A leucine sits between a tyrosine and a cysteine, in a loop near the C-terminus of the target, the KTSC domain-containing protein from Enterobacterales. The starting design is a helical minibinder of 83 residues. None of these binders has been made or assayed, so all structures and effects on binding are predictions.

Target sequence: MLFQDVTSSKIKTIGYYPSEKILEIVFIASGTYQYVGVSAKTHKAFLEAKSKGRFFDGVIKDKYLCRKIG

Starting binder: MKKLKKKLKKLIKEFNKLQRKFDKLGAQFDMNTPEAKKVWKLQANFDEMSEETLIEAINIMINLIKKLKKKIKEQKKKKKKQQ

Backbone model:
């Protein structure tokens, strides 16, 4: 529901579904993935990060179950 | 509870790595198999599962993906011989 284009070498778009706690990331090269169980606080921190790629690698990647949707 | 959460975190890391490799392979080969269908079905329900159910589901999916990778390698090897 909340989608935002970002400046990143790796990530095109970050979206978030607050009711479901699903973080959706459109990667420039890899397609679209959903991450399950991501809090609104973590989503806000992601949007505020200076480097979206580093935040993803350190905080999101392999910390939440993911599924590819596109 | 603490032990269960730690086990789940470890499995998530392992599963996400394996899934990325599986997605790459799926783009190259026919993935209309019972194992692939089971993996996709389990993934669709992740957000409704308890931590205990998730651990069991992830273990099942890891084993299914490993079986699929082995089958795909056999298909690739067989394809090369026929060419």
């Amino acid at each position: 529901m909340l989608f935002q284009d970002v400046t990143s070498s790796k990530i095109k778009t970050i979206g978030y579904y607050p009711s479901e706690k699903i973080l959706e990331i459109v990667f420039i090269a890899s397609g679209t993935y959903q991450y399950v169980g991501v809090s609104a606080k973590t989503h806000k921190a992601f949007l505020e990060a200076k480097s979206k790629g580093r935040f993803f690698d350190g905080v999101i990647k392999d910390k939440y179950l993911c599924r590819k949707i596109g | 509870m603490k032990k269960l959460k730690k086990k789940l975190k470890k499995l998530i890391k392992e599963f996400n790595k394996l899934q990325r490799k599986f997605d790459k392979l799926g783009a190259q080969f026919d993935m209309n198999t019972p194992e692939a269908k089971k993996v996709w079905k389990l993934q669709a329900n992740f957000d409704e599962m308890s931590e205990e159910t998730l651990i069991e589901a992830i273990n099942i999916m890891i084993n299914l993906i490993k079986k699929l990778k082995k089958k795909i390698k056999e298909q690739k090897k067989k394809k090369k011989k026929q060419q």

Each candidate is built on, and compared with, the baseline, meaning the best design so far.

## Candidate 1: R20D

R20D reverses a charge in the binder's first helix. The starting design has no reliable placement on the target, so R20 has no contacts to assign. The change is likely detrimental to binding relative to the baseline. The binder remains unplaced, leaving no structural explanation, and the change is dropped.

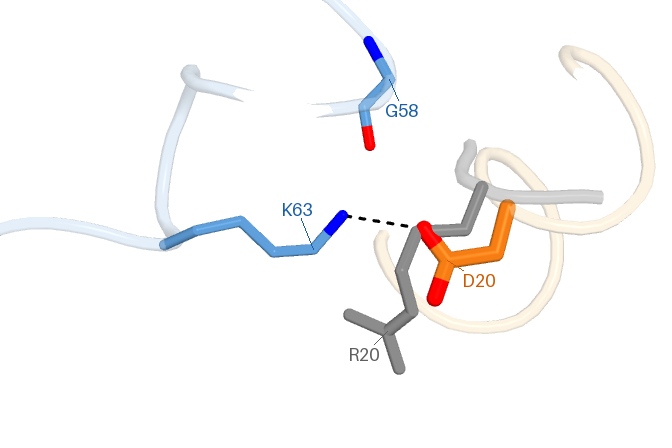
R20D near target G58 and K63, with the old binder overlaid on the new pose, the old side chain gray, the new one orange and target residues blue. The close-ups each come from a single predicted structure, whose polar contacts are dashed; some don't hold up in repeat predictions, and the text doesn't count them.

## Candidate 2: N16Q and Q43L

N16Q lengthens an amide in the binder's first helix, and Q43L makes a second-helix position hydrophobic. Neither original residue has a known partner. The predicted result is a setback. The pose stays uncertain, and the two effects cannot be separated.

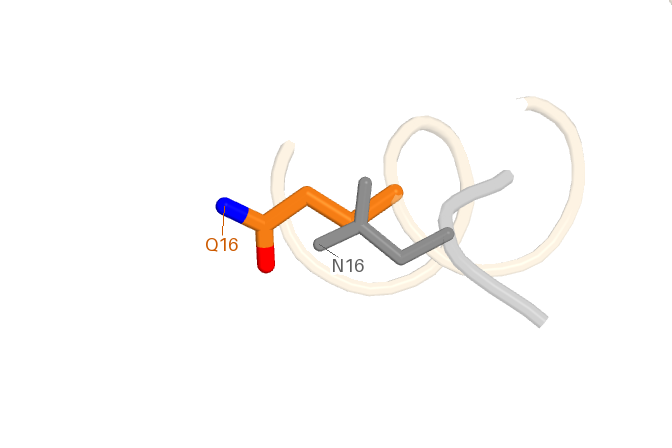
N16Q, with the old binder overlaid on the new pose and no target residue near enough to draw.

## Candidate 3: A36G and V39L

A36G removes a methyl group and V39L adds bulk, both at second-helix positions with no established contacts. Against the baseline, the pair ranks lower for predicted binding. No dependable pose emerges. Glycine may loosen the helix, but it is not tested alone.

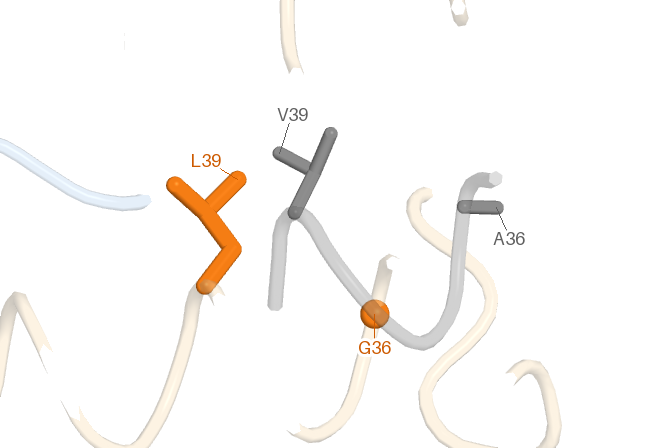
A36G and V39L, with the old binder overlaid on the new pose and no target residue within drawing range.

## Candidate 4: N16I

N16I exchanges the binder's amide, still without a known partner, for a branched hydrocarbon. Interaction with the target is expected to be disfavoured. Isoleucine cannot hydrogen bond through its side chain, but with the binder unplaced there is no telling whether that is the cause.

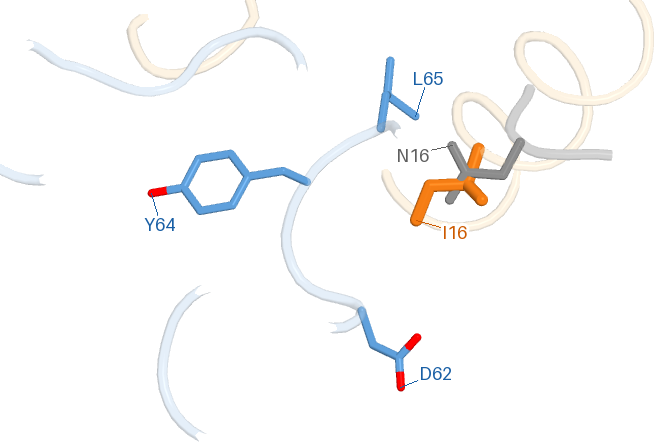
N16I beside target D62, Y64 and L65, with the old binder overlaid on the new pose.

## Candidate 5: I12W and Q43W

I12W and Q43W put large rings on the binder's first and second helices, where no contacts are yet defined. Together they are likely to weaken binding. The added hydrophobic surface produces no trustworthy pose, and neither tryptophan is kept.

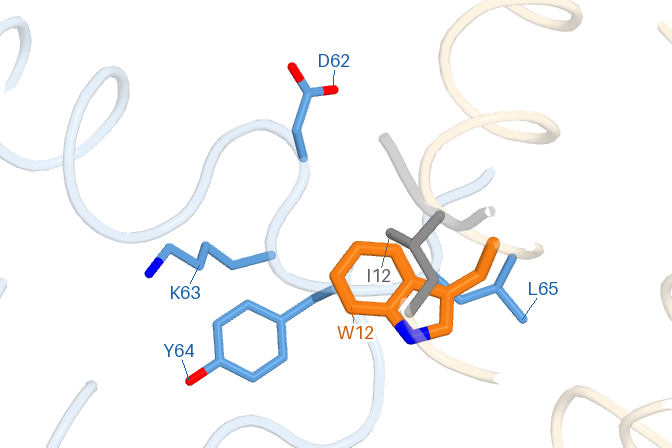
I12W with target D62, K63, Y64 and L65.

## Candidate 6: I12Q and L54Y

I12Q and L54Y replace aliphatic residues in the binder's first and third helices with more polar ones. Neither has an assigned target partner. In summary, the prediction is a step back. The placement is again unresolved and offers no reason, so the starting design remains the baseline.

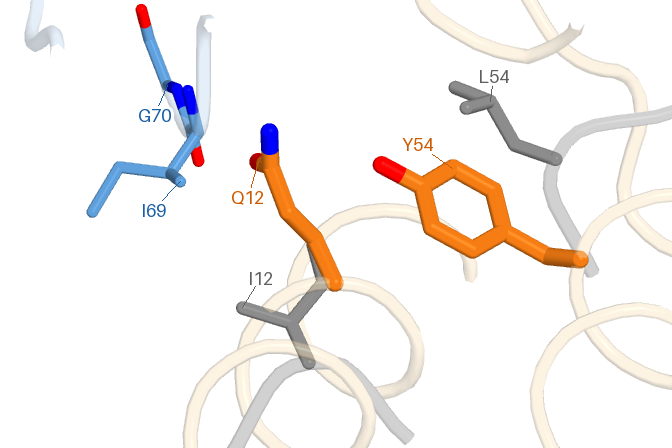
I12Q and L54Y with target I69 and G70, the old binder overlaid on the new pose.

## Candidate 7: Q43K and N63S

Q43K puts a long, charged side chain on the binder's second helix, and N63S shortens one on the third. Neither old residue has defined contacts. This candidate ranks far above the baseline for predicted binding and replaces it.

The binder now has a credible pose. Its K43 packs against target L65, presumably using the hydrocarbon stretch of the lysine, while its S63 makes no consistent target contact. Serine could still act through the binder's fold, so the credit belongs to the pair.

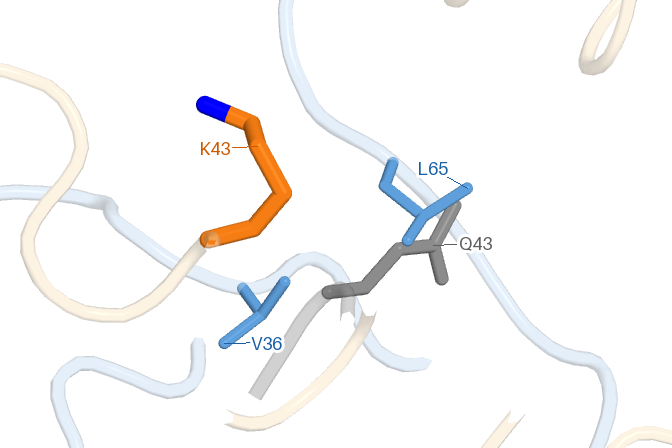
Q43K with target V36 and L65, the old binder overlaid on the new pose.

## Candidate 8: I12V and T53Q

I12V trims a binder residue that rests on target Y64 and L65. T53Q alters a third-helix residue with no lasting target contact. Binding is predicted to be favoured, and both changes join the baseline.

Binder V12 keeps the same two partners, and Q53 gains none. Valine may fit the loop more comfortably, or glutamine may suit the helix better than threonine, but the contacts do not account for the gain.

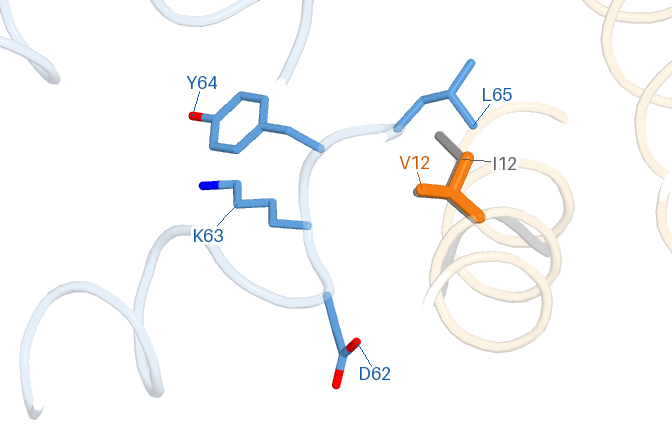
I12V with target D62, K63, Y64 and L65.

## Candidate 9: A44R

A44R enlarges a second-helix residue that only grazes target E20, K21, V36 and G37. It is likely to be highly detrimental to binding, and alanine stays.

The arginine merely brushes target G37 and forms no salt bridge with E20. Binder W40 loses target I22, and binder K43 loses target L65, which binder V39 now touches. Arginine probably needs more room than this spot offers and displaces its neighbours.

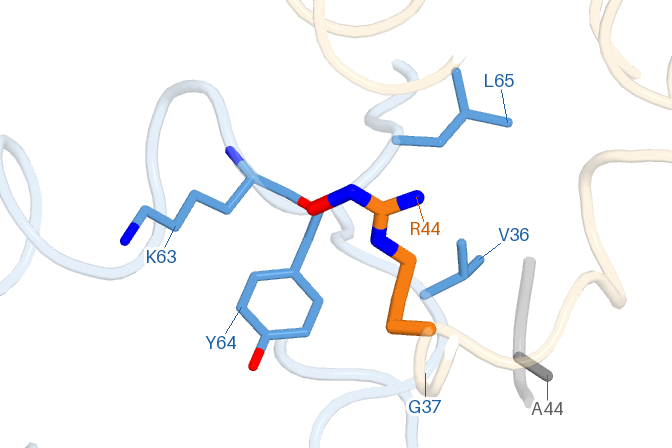
A44R with target V36, G37, K63, Y64 and L65, the old binder overlaid on the new pose.

## Candidate 10: D23E

D23E lengthens a first-helix acid that hydrogen bonds to target Y33 and both packs and forms a salt bridge with target K68. The prediction is a roughly neutral change, so the baseline stands.

Glutamate keeps the bond to Y33 and packs against it, but lets go of K68. Binder Q19 also stops packing on target C66. The salt bridge appears to be replaceable.

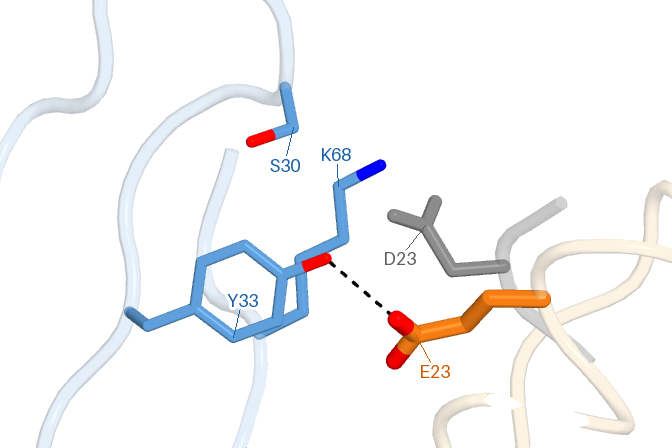
D23E with target S30, Y33 and K68.

## Candidate 11: W40Y and K43M

W40Y shrinks a second-helix ring that lies across target I22, Q34, Y35, V36, L65, C66 and R67. K43M removes the charge from the binder residue touching target L65. The pair ranks below the baseline for predicted binding and is not adopted.

Binder M43 still touches L65. The tyrosine gains a hydrogen bond to the target backbone at C66 but no longer reaches I22, Q34 or Y35. The reduced coverage is a plausible cause, though this candidate alone cannot separate the changes.

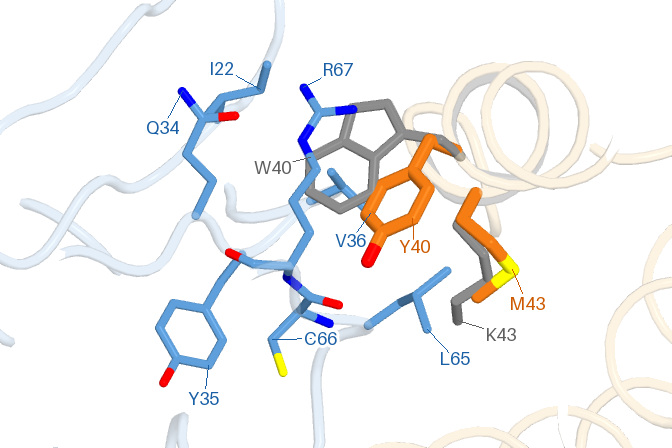
W40Y and K43M with target I22, Q34, Y35, V36, L65, C66 and R67.

## Candidate 12: D23A and W40Q

D23A removes the binder acid that engages target Y33 and K68. W40Q replaces the ring spanning the target's strands and L65 with a flexible amide. Interaction is expected to be strongly disfavoured, and both changes are dropped.

Alanine retains only packing on K68. Glutamine hydrogen bonds to target R67 but keeps none of the tryptophan's packing. Uncovering that broad surface could explain the fall, although the lost polar contacts may contribute.

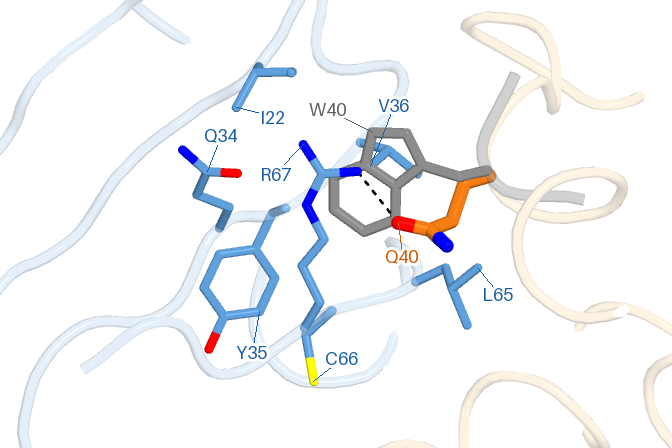
W40Q with target I22, Q34, Y35, V36, L65, C66 and R67.

## Candidate 13: N16L and D23E

N16L replaces a binder residue that hydrogen bonds to the target backbone at K61, Y64 and C66 and packs on C66. D23E again extends the acid facing target Y33 and K68. The combination is likely to harm binding severely, and the baseline is unchanged.

Leucine keeps only the packing, while glutamate holds K68 but loses Y33. The pose shifts, breaking binder contacts from V12 to target Y64, F15 to target L65 and Q19 to the target's C66 backbone. New contacts from binder V39, K43 and N45 do not compensate. Since D23E alone is about neutral, N16L is the probable cause: leucine resembles asparagine in shape but cannot make the bonds that seem to anchor the helix.

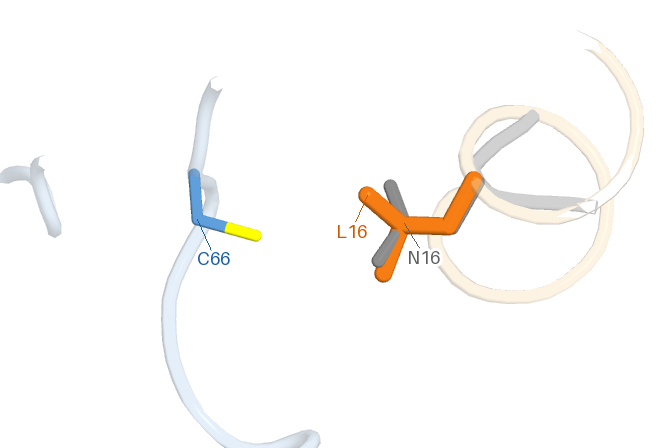
N16L with target C66, the old binder overlaid on the new pose.

## Candidate 14: S50T

S50T adds a methyl group to a binder loop residue with no persistent target contact. The computed result is essentially neutral. Threonine also stays clear of the target, which probably explains why, and serine is retained.

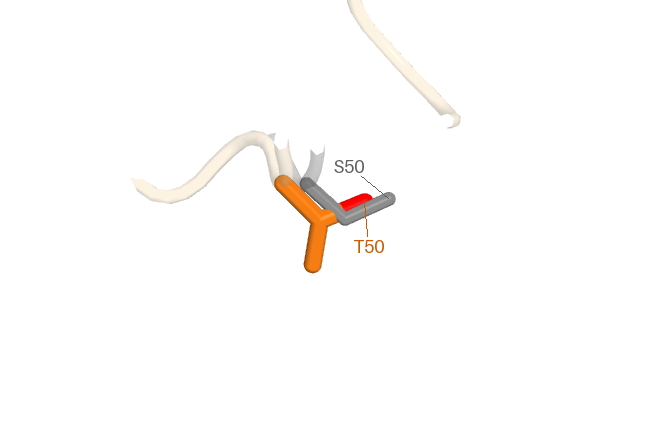
S50T, with no target residue close enough to show.

## Candidate 15: D23V

D23V makes the binder's partner for target Y33 and K68 hydrophobic. It ranks about level with the baseline for predicted binding and is not carried forward.

Valine packs on K68 without the hydrogen bond or salt bridge, and binder Q19 loses its packing on target C66. The polar contacts here seem to add little, perhaps because water competes for them. This also points to W40Q as the likelier problem in candidate 12.

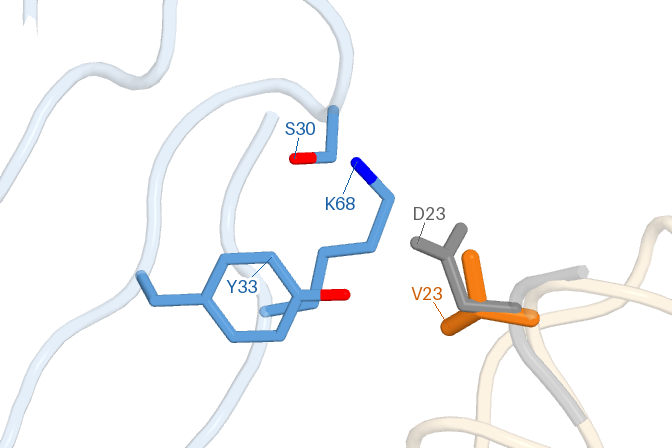
D23V with target S30, Y33 and K68.

## Candidate 16: K43M

K43M, now on its own, changes the binder lysine resting on target L65. Interaction is predicted to be favoured, and this becomes the baseline.

Methionine touches the same leucine. It is long and flexible like lysine, and probably suits a hydrophobic neighbour better because it carries no charge. The loss in candidate 11 therefore most likely comes from W40Y.

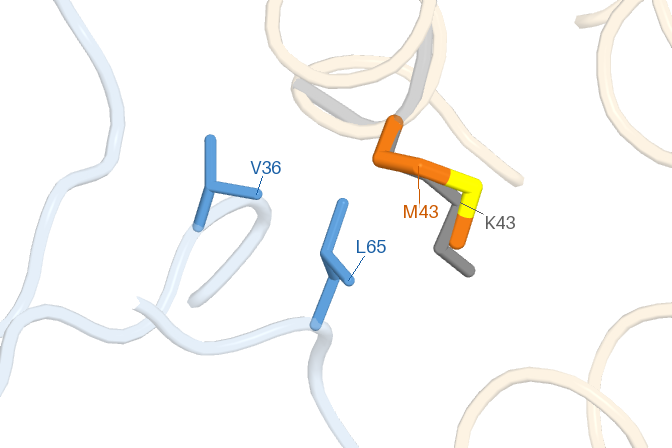
K43M with target V36 and L65.

## Candidate 17: D23N and N45F

D23N neutralises the binder acid that meets target Y33 and K68. N45F puts a ring on a binder loop position that just brushes target K21. The pair is likely neutral for binding and is not kept.

Asparagine holds the bond to Y33 but loses K68, while phenylalanine packs on K21. Both effects may be small, or they may cancel.

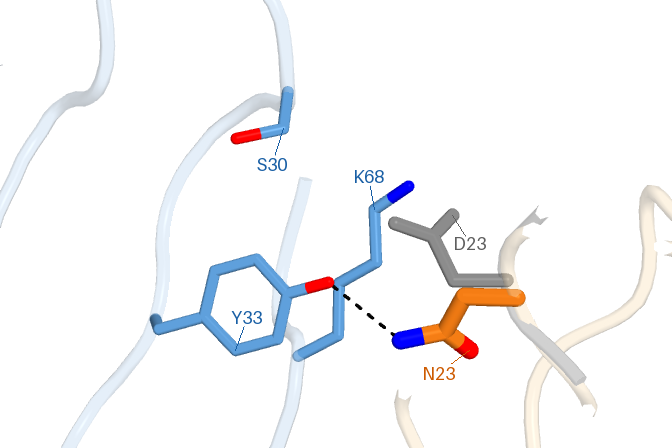
D23N with target S30, Y33 and K68.

## The best design and what the target wants

The best design is candidate 16, which carries I12V, Q43M, T53Q and N63S. It has a confidently modelled interface and far better predicted binding than the start.

Final binder: MKKLKKKLKKLVKEFNKLQRKFDKLGAQFDMNTPEAKKVWKLMANFDEMSEEQLIEAINIMISLIKKLKKKIKEQKKKKKKQQ

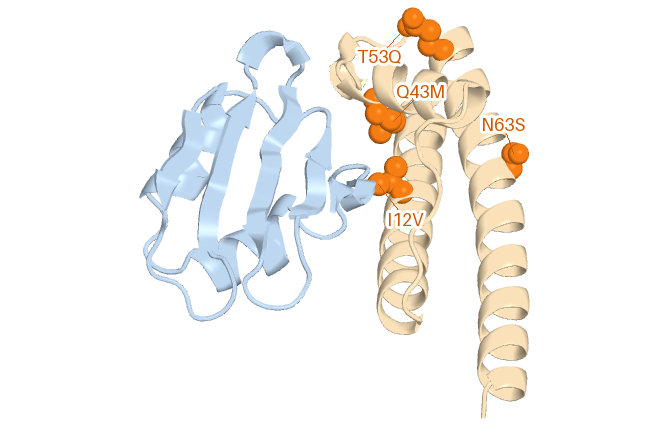
The whole final complex, with the target pale blue, the binder pale orange and side chains that differ from the start as orange spheres.

The predictions favour a hydrophobic cluster around target L65, supplied by binder V12, F15, W40, M43 and M61. Binder position 40 prefers tryptophan, which also covers the neighbouring strands, and methionine beats lysine at 43. At 16 they favour asparagine, which bonds to the target backbone at K61, Y64 and C66, with binder Q19 adding another bond at C66.

Binder K13 and R20 meet target D62, the latter through a salt bridge, and binder Q28 and M31 reach target K68 and R67. None of these is varied once a pose is established, so their importance is uncertain. Binder position 23 is tolerant despite its salt bridge, and 50 accepts serine or threonine.

The modelled results argue against a smaller side chain at binder position 40, a hydrophobic one at 16, and a bulky, charged one in place of A44.